Scientist: The target is an AraC-like DNA-binding protein from unclassified Parabacteroides.

Its sequence: MSEMLQVKKLRHWLENDKAYLRKDLRLTDASEVIPVNRTYLSRIFNNHFKCSFSACLLKYRLEESKRLLVEHPEMMVREVALQSGFRTQATFFHAFRQYEQTTPAQYRRSHFQRMNRI

The starting minibinder: MTKEELKKLFKAFNRFMAAKEEKAKTMPPGEAFAFLLELDFLEDAFLLFMQEDSEEYAELEEEEEEEEEEEQ

Here is the predicted structure of the unmutated complex.
Amino acid sequence: MSEMLQVKKLRHWLENDKAYLRKDLRLTDASEVIPVNRTYLSRIFNNHFKCSFSACLLKYRLEESKRLLVEHPEMMVREVALQSGFRTQATFFHAFRQYEQTTPAQYRRSHFQRMNRI
Amino acid sequence: MTKEELKKLFKAFNRFMAAKEEKAKTMPPGEAFAFLLELDFLEDAFLLFMQEDSEEYAELEEEEEEEEEEEQ
């Protein structure tokens, strides 16, 4: 299996199968997709995804949370955290603030203000 | 804040949130939406003010989840 095909399968697993929603997901779980050792998997993520596996996971989970915050206004922020694959609300809240420079509730409010002109 | 005090606060806050979420189910849809938005802001503020204890608070969340799984 070519390395480009391996990357494509891993990207599909993360983006289409949404593997990042699994709270206990580990790098070695990628062997479900391509049967290679941990060192090889780590190299693929660093070289092709341009981040460590844990950093990639965080980015996917934060993107999912932003989608849920906007597309599902009825879903409370504490539920968005869990549905995005974070184990705890505190971890989600602080990661979100660090990367988005705003709180989850404020992110939702500002998007609705722009979209609804209210 | 001591770990025991933090645990009591964690449990009390979760009971408060659960009670308010249940109350929202009895409201008209528009009113419920506005109420839940305010509840989200309240929780954001709570977590912001808890940031000095954020690691221990996250540990309490994980401990509660694990205890529930083991009892099942």

Colleague: All structures and changes in binding here are predictions, not measurements.

Scientist: What does A58R+E65Q, in the binder's third helix, do?

Colleague: It is predicted to bind worse, so the parent sequence stays. Binder A58 rests on target T88 and E65 grazes target R87, but the variant cannot be placed reliably. Added positive charge may be unwelcome near R87, though neither substitution is isolated.

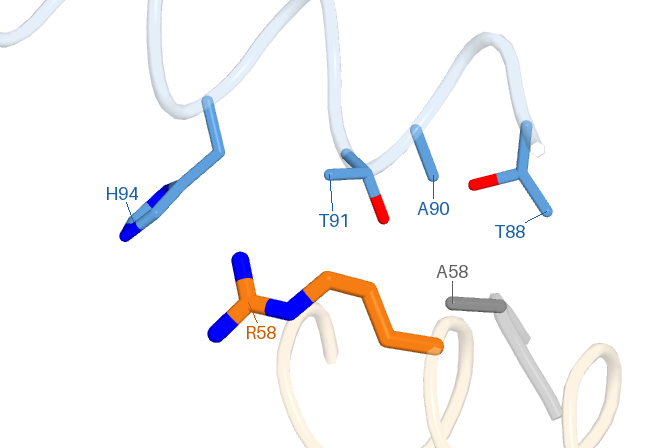
A58R beside target T88, A90, T91 and H94, with the old side chain gray, the new one orange and target residues blue. These views use one predicted model apiece and draw its polar contacts as dashes; the text follows the consensus of the predictions, so the two can differ.

Scientist: And L36K, in helix 2?

Colleague: The calculation strongly favors it, and it becomes the parent sequence. Lysine lies against target M76 as leucine did, while binder F33 gains contact with target E74 and binder Y57 with target A90. Some other contacts lapse. Lysine's hydrocarbon stem may preserve the packing while its charge complements nearby E74.

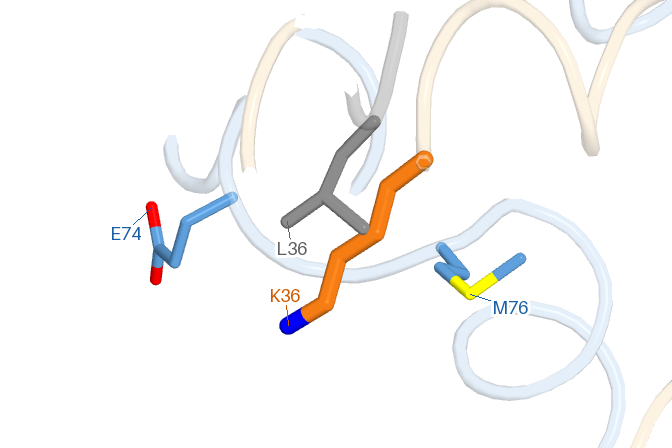
L36K with target E74 and M76.

Scientist: What about E55T, in the loop before helix 3?

Colleague: Predicted binding is about unchanged, and it is not kept. Glutamate has no lasting target contact, and threonine only brushes target H94.

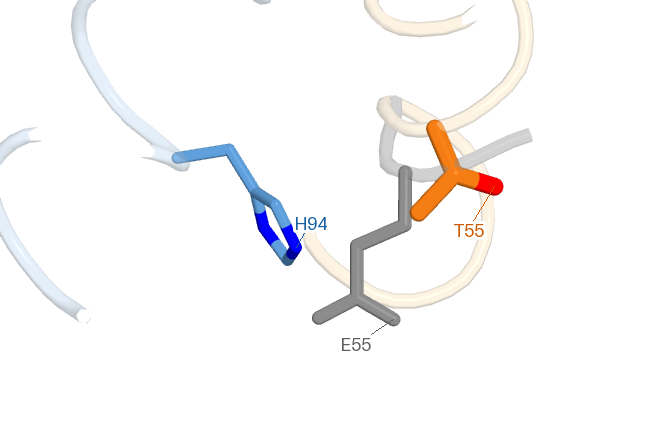
E55T with target H94.

Scientist: How does F13L+L47E, in helices 1 and 2, fare?

Colleague: It is far inferior by the score and is dropped. Binder F13 only skims target R78, whereas L47 sits against target F93. The variant's placement is uncertain, but a charge against that aromatic ring is a plausible cost.

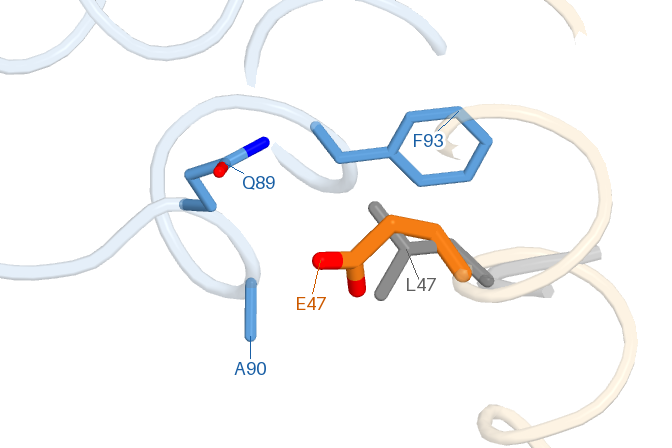
L47E with target Q89, A90 and F93.

Scientist: And D44E+L47N, both in helix 2?

Colleague: This pair is predicted to bind better and joins the parent sequence. Binder E44 keeps aspartate's hydrogen bond to target T103 and, being longer, reaches target R109 for a salt bridge. N47 retains leucine's contact with target F93 while its neutral amide hydrogen-bonds to target Q89. These additions may outweigh binder F41 losing contact with target A105 and R109.

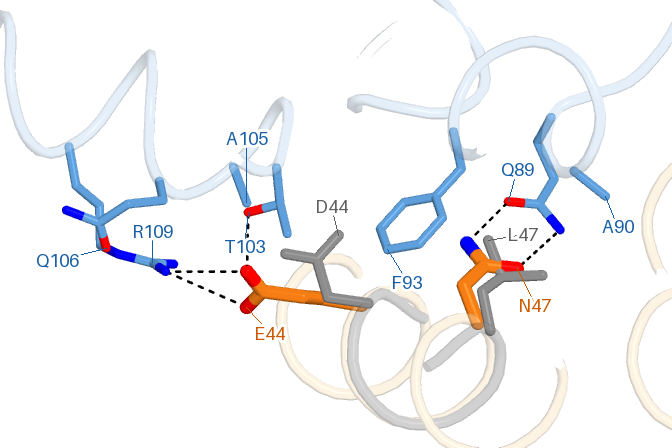
D44E+L47N with target Q89, F93, T103 and R109.

Scientist: What happens with D40N, in the same helix?

Colleague: It is predicted to destabilize the complex, so aspartate stays. Asparagine still touches target M76 and V77 and bonds to the V77 backbone, but loses the salt bridge to target R108. Binder E44's bridge goes too. With shape nearly preserved, charge seems to matter here.

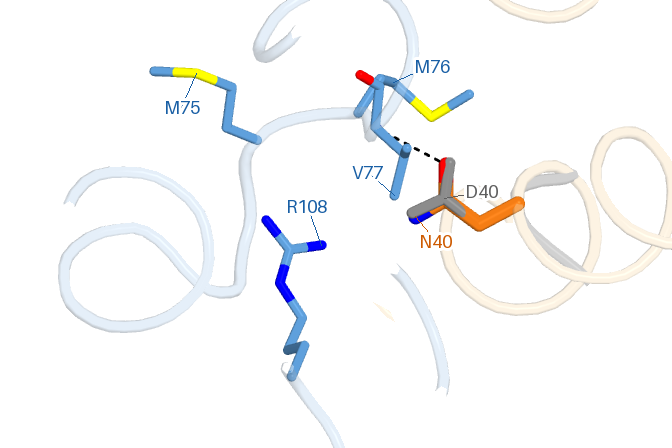
D40N with target M76, V77 and R108.

Scientist: This step spans all three helices: F10A+E44D+L48F+E61Q.

Colleague: The calculation disfavors it, and the parent sequence stands. Binder position 10 leaves target A90, 44 loses its bridge to target R109, 48 keeps target R97 but leaves F93, and 61 loses its hydrogen bond to the A90 backbone. Packing gained elsewhere apparently cannot compensate, though no single substitution can be blamed.

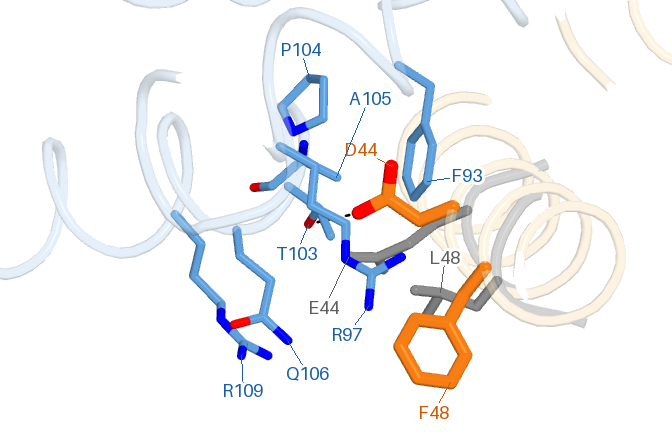
E44D+L48F with target F93, R97, T103 and R109.

Scientist: What of Q51L, late in helix 2?

Colleague: It is predicted to bind worse and is set aside. Glutamine hydrogen-bonds to target R97, whereas leucine can only lean on it. That may be the cost, along with contacts lost by binder F10 and Y57.

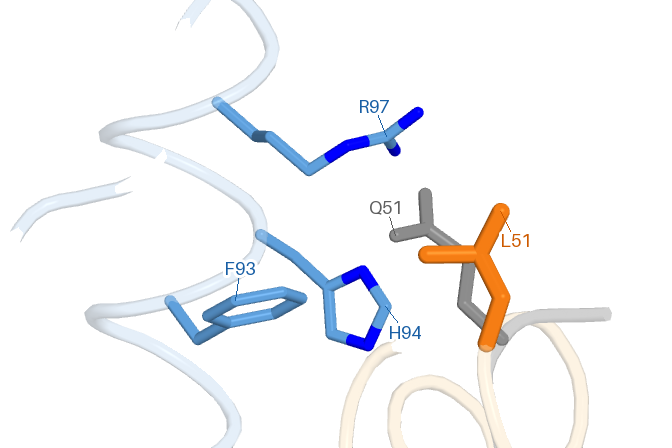
Q51L with target F93, H94 and R97.

Scientist: And F10H+E21M, in helix 1?

Colleague: By the score it is inferior, so neither is kept. Histidine gives up phenylalanine's contact with target A90. Methionine touches target M76 and R78 but cannot replace glutamate's salt bridge to R78. Either loss could matter.

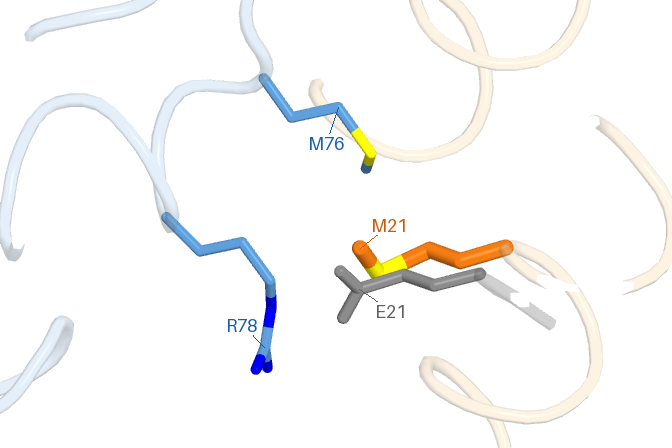
E21M with target M76 and R78.

Scientist: How about A58L, in helix 3?

Colleague: It is disfavored by the calculation, and alanine remains. Alanine fits against target A90, which leucine hardly touches, and binder Y57 loses target H94. The larger side chain may keep this helix from settling closely.

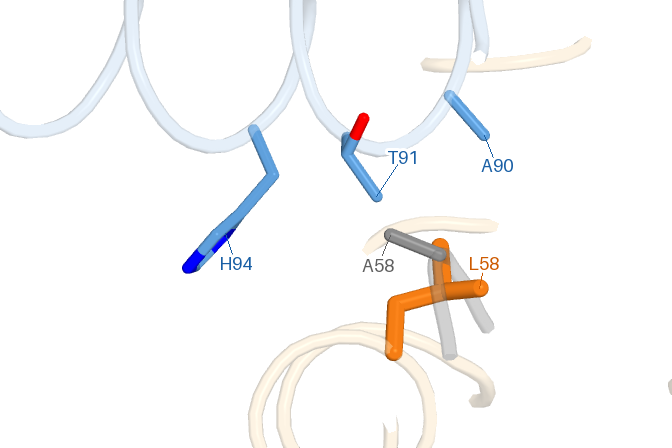
A58L with target A90, T91 and H94.

Scientist: What does E21K+E43S+E61I+E69Y do, across the three helices?

Colleague: It is predicted to bind far worse and is discarded. In the parent sequence, E21 and E43 form salt bridges with target R78, E69 pairs with target R87, and E61 bonds to the backbone of target A90. No dependable bound arrangement emerges, plausibly because so much charge complementarity disappears at once.

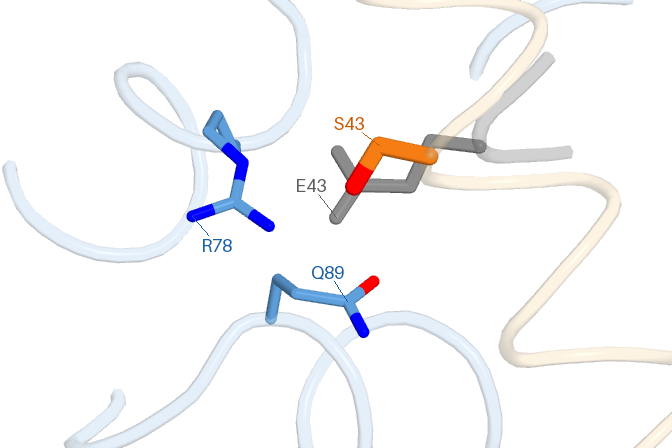
E43S, overlaid on the earlier design's pose, with target R78 and Q89.

Scientist: And A19E, in helix 1?

Colleague: It is inferior by the score and is left behind. Neither residue steadily contacts the target. Binder Q51 loses its bond to target R97 and binder Y57 leaves target H94, but the contacts do not explain why.

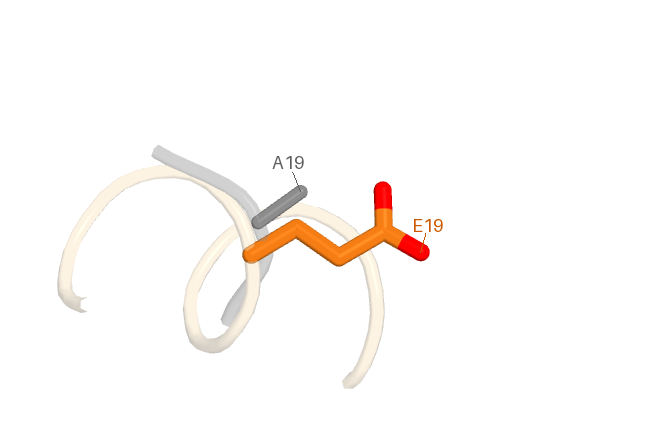
A19E, with no target residue near enough to draw.

Scientist: What if two earlier substitutions are combined, as D40N+A58L?

Colleague: The pair is predicted to destabilize the complex greatly and is not adopted. Its geometry is unresolved, but each was disfavored alone. Losing both the bridge to target R108 and the close fit at target A90 may compound the damage.

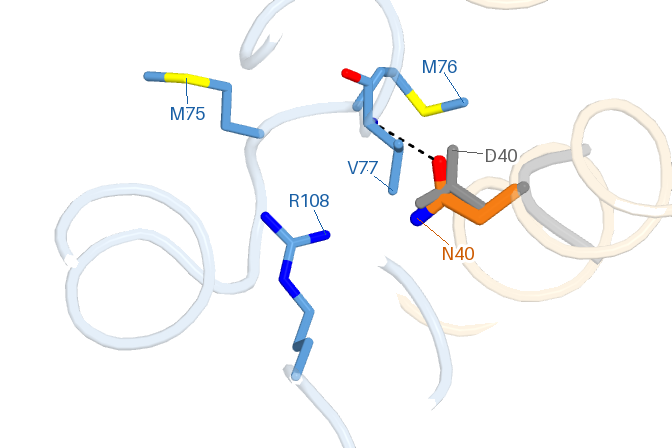
D40N from this pair, with target M76, V77 and R108.

Scientist: How does L48E, in helix 2, turn out?

Colleague: The calculation strongly disfavors it, so the parent sequence holds. Leucine covers target F93 and R97, while glutamate leaves both for target T103, forming no salt bridge with the arginine. This spot appears to prefer nonpolar contact with F93.

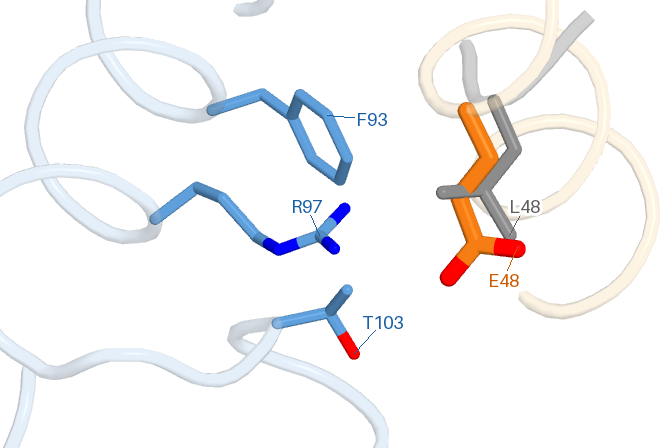
L48E with target F93, R97 and T103.

Scientist: And L48A+Q51L+E61A+E66A, in helices 2 and 3?

Colleague: This set is predicted to stabilize the complex and becomes the parent sequence. Binder A48 releases target R97 but keeps F93, and L51 exchanges glutamine's R97 bond for packing against target F93 and H94. Binder A61 loses the backbone bond to target A90, while A66 newly meets target R87. Elsewhere, binder F41 regains target A105 and R109 as E44 loses its salt bridge.

Q51L alone was disfavored, so context matters. Perhaps a smaller residue at 48 lets leucine reach F93, although this step isolates none of the four.

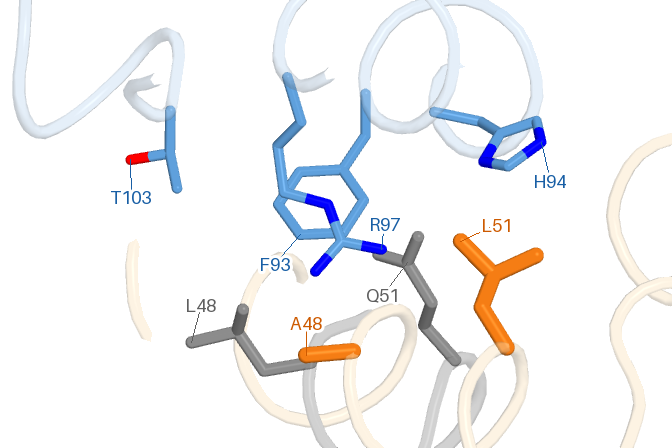
L48A+Q51L with target F93, H94, R97 and T103.

Scientist: What about A61R+E65R, in helix 3?

Colleague: It is predicted to bind much worse and is dropped. Binder A61 lightly touches target T88 and A90, and E65 lies along target R87 and T88. The new side chains cannot be located with confidence, but repulsion from R87 is a reasonable inference.

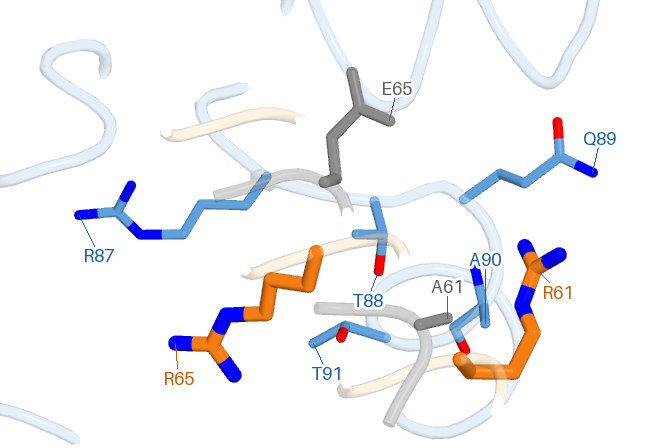
A61R+E65R with target R87, T88 and A90.

Scientist: And D40L+F41L, in helix 2?

Colleague: It is far inferior by the score, leaving the parent sequence unchanged. No trustworthy pose results. Leucine's side chain cannot make binder D40's bonds to target R108 and the V77 backbone, and may cover target A105 and R109 less well than F41 does.

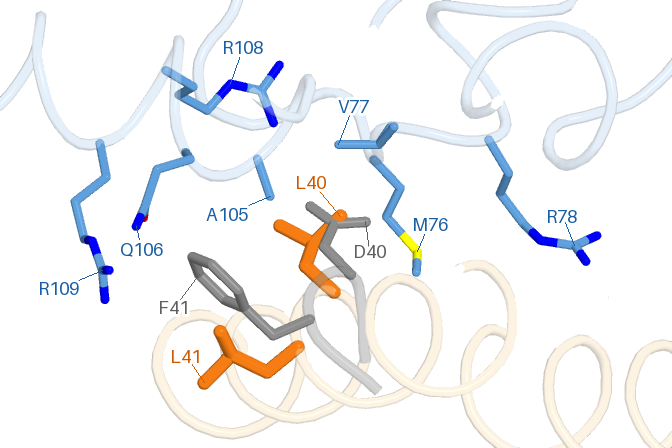
D40L+F41L, overlaid on the earlier design's pose, with target V77, A105, R108 and R109.

Scientist: Which design comes out best?

Colleague: The one carrying L36K+D44E+L47N+L48A+Q51L+E61A+E66A, which has a confidently modelled interface and is predicted to bind far better than the start.

Its sequence: MTKEELKKLFKAFNRFMAAKEEKAKTMPPGEAFAFKLELDFLEEAFNAFMLEDSEEYAELAEEEEAEEEEEQ

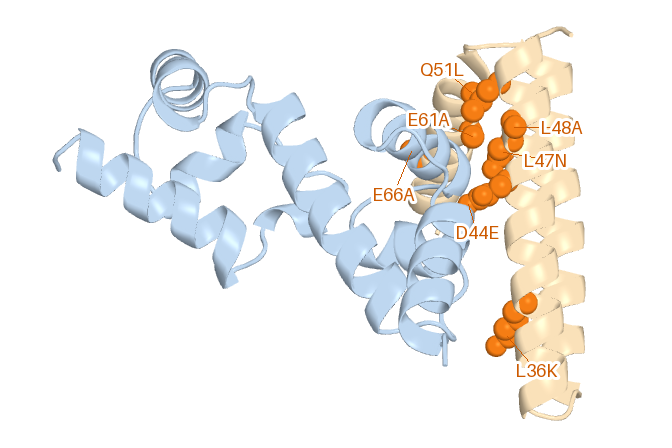
The whole final complex, with the target pale blue, the binder pale orange and side chains that differ from the start as orange spheres.

Scientist: What does this target want from a binder?

Colleague: The predictions favor acidic side chains facing its arginines: binder D40 for target R108 and the V77 backbone, E21 and E43 for target R78, and E62 and E69 for target R87. They also favor lysine at binder 36, beside target M76 and E74, and, as a pair, binder E44 and N47 hydrogen-bonding to target T103 and Q89.

Nonpolar packing completes the modelled interface, with binder A48 and L51 together on target F93, F41 on target A105 and R109, and a small residue at binder 58. The predictions argue against neutralizing binder D40, enlarging A58, putting acids against target F93, or adding positive charge to helix 3 near target R87.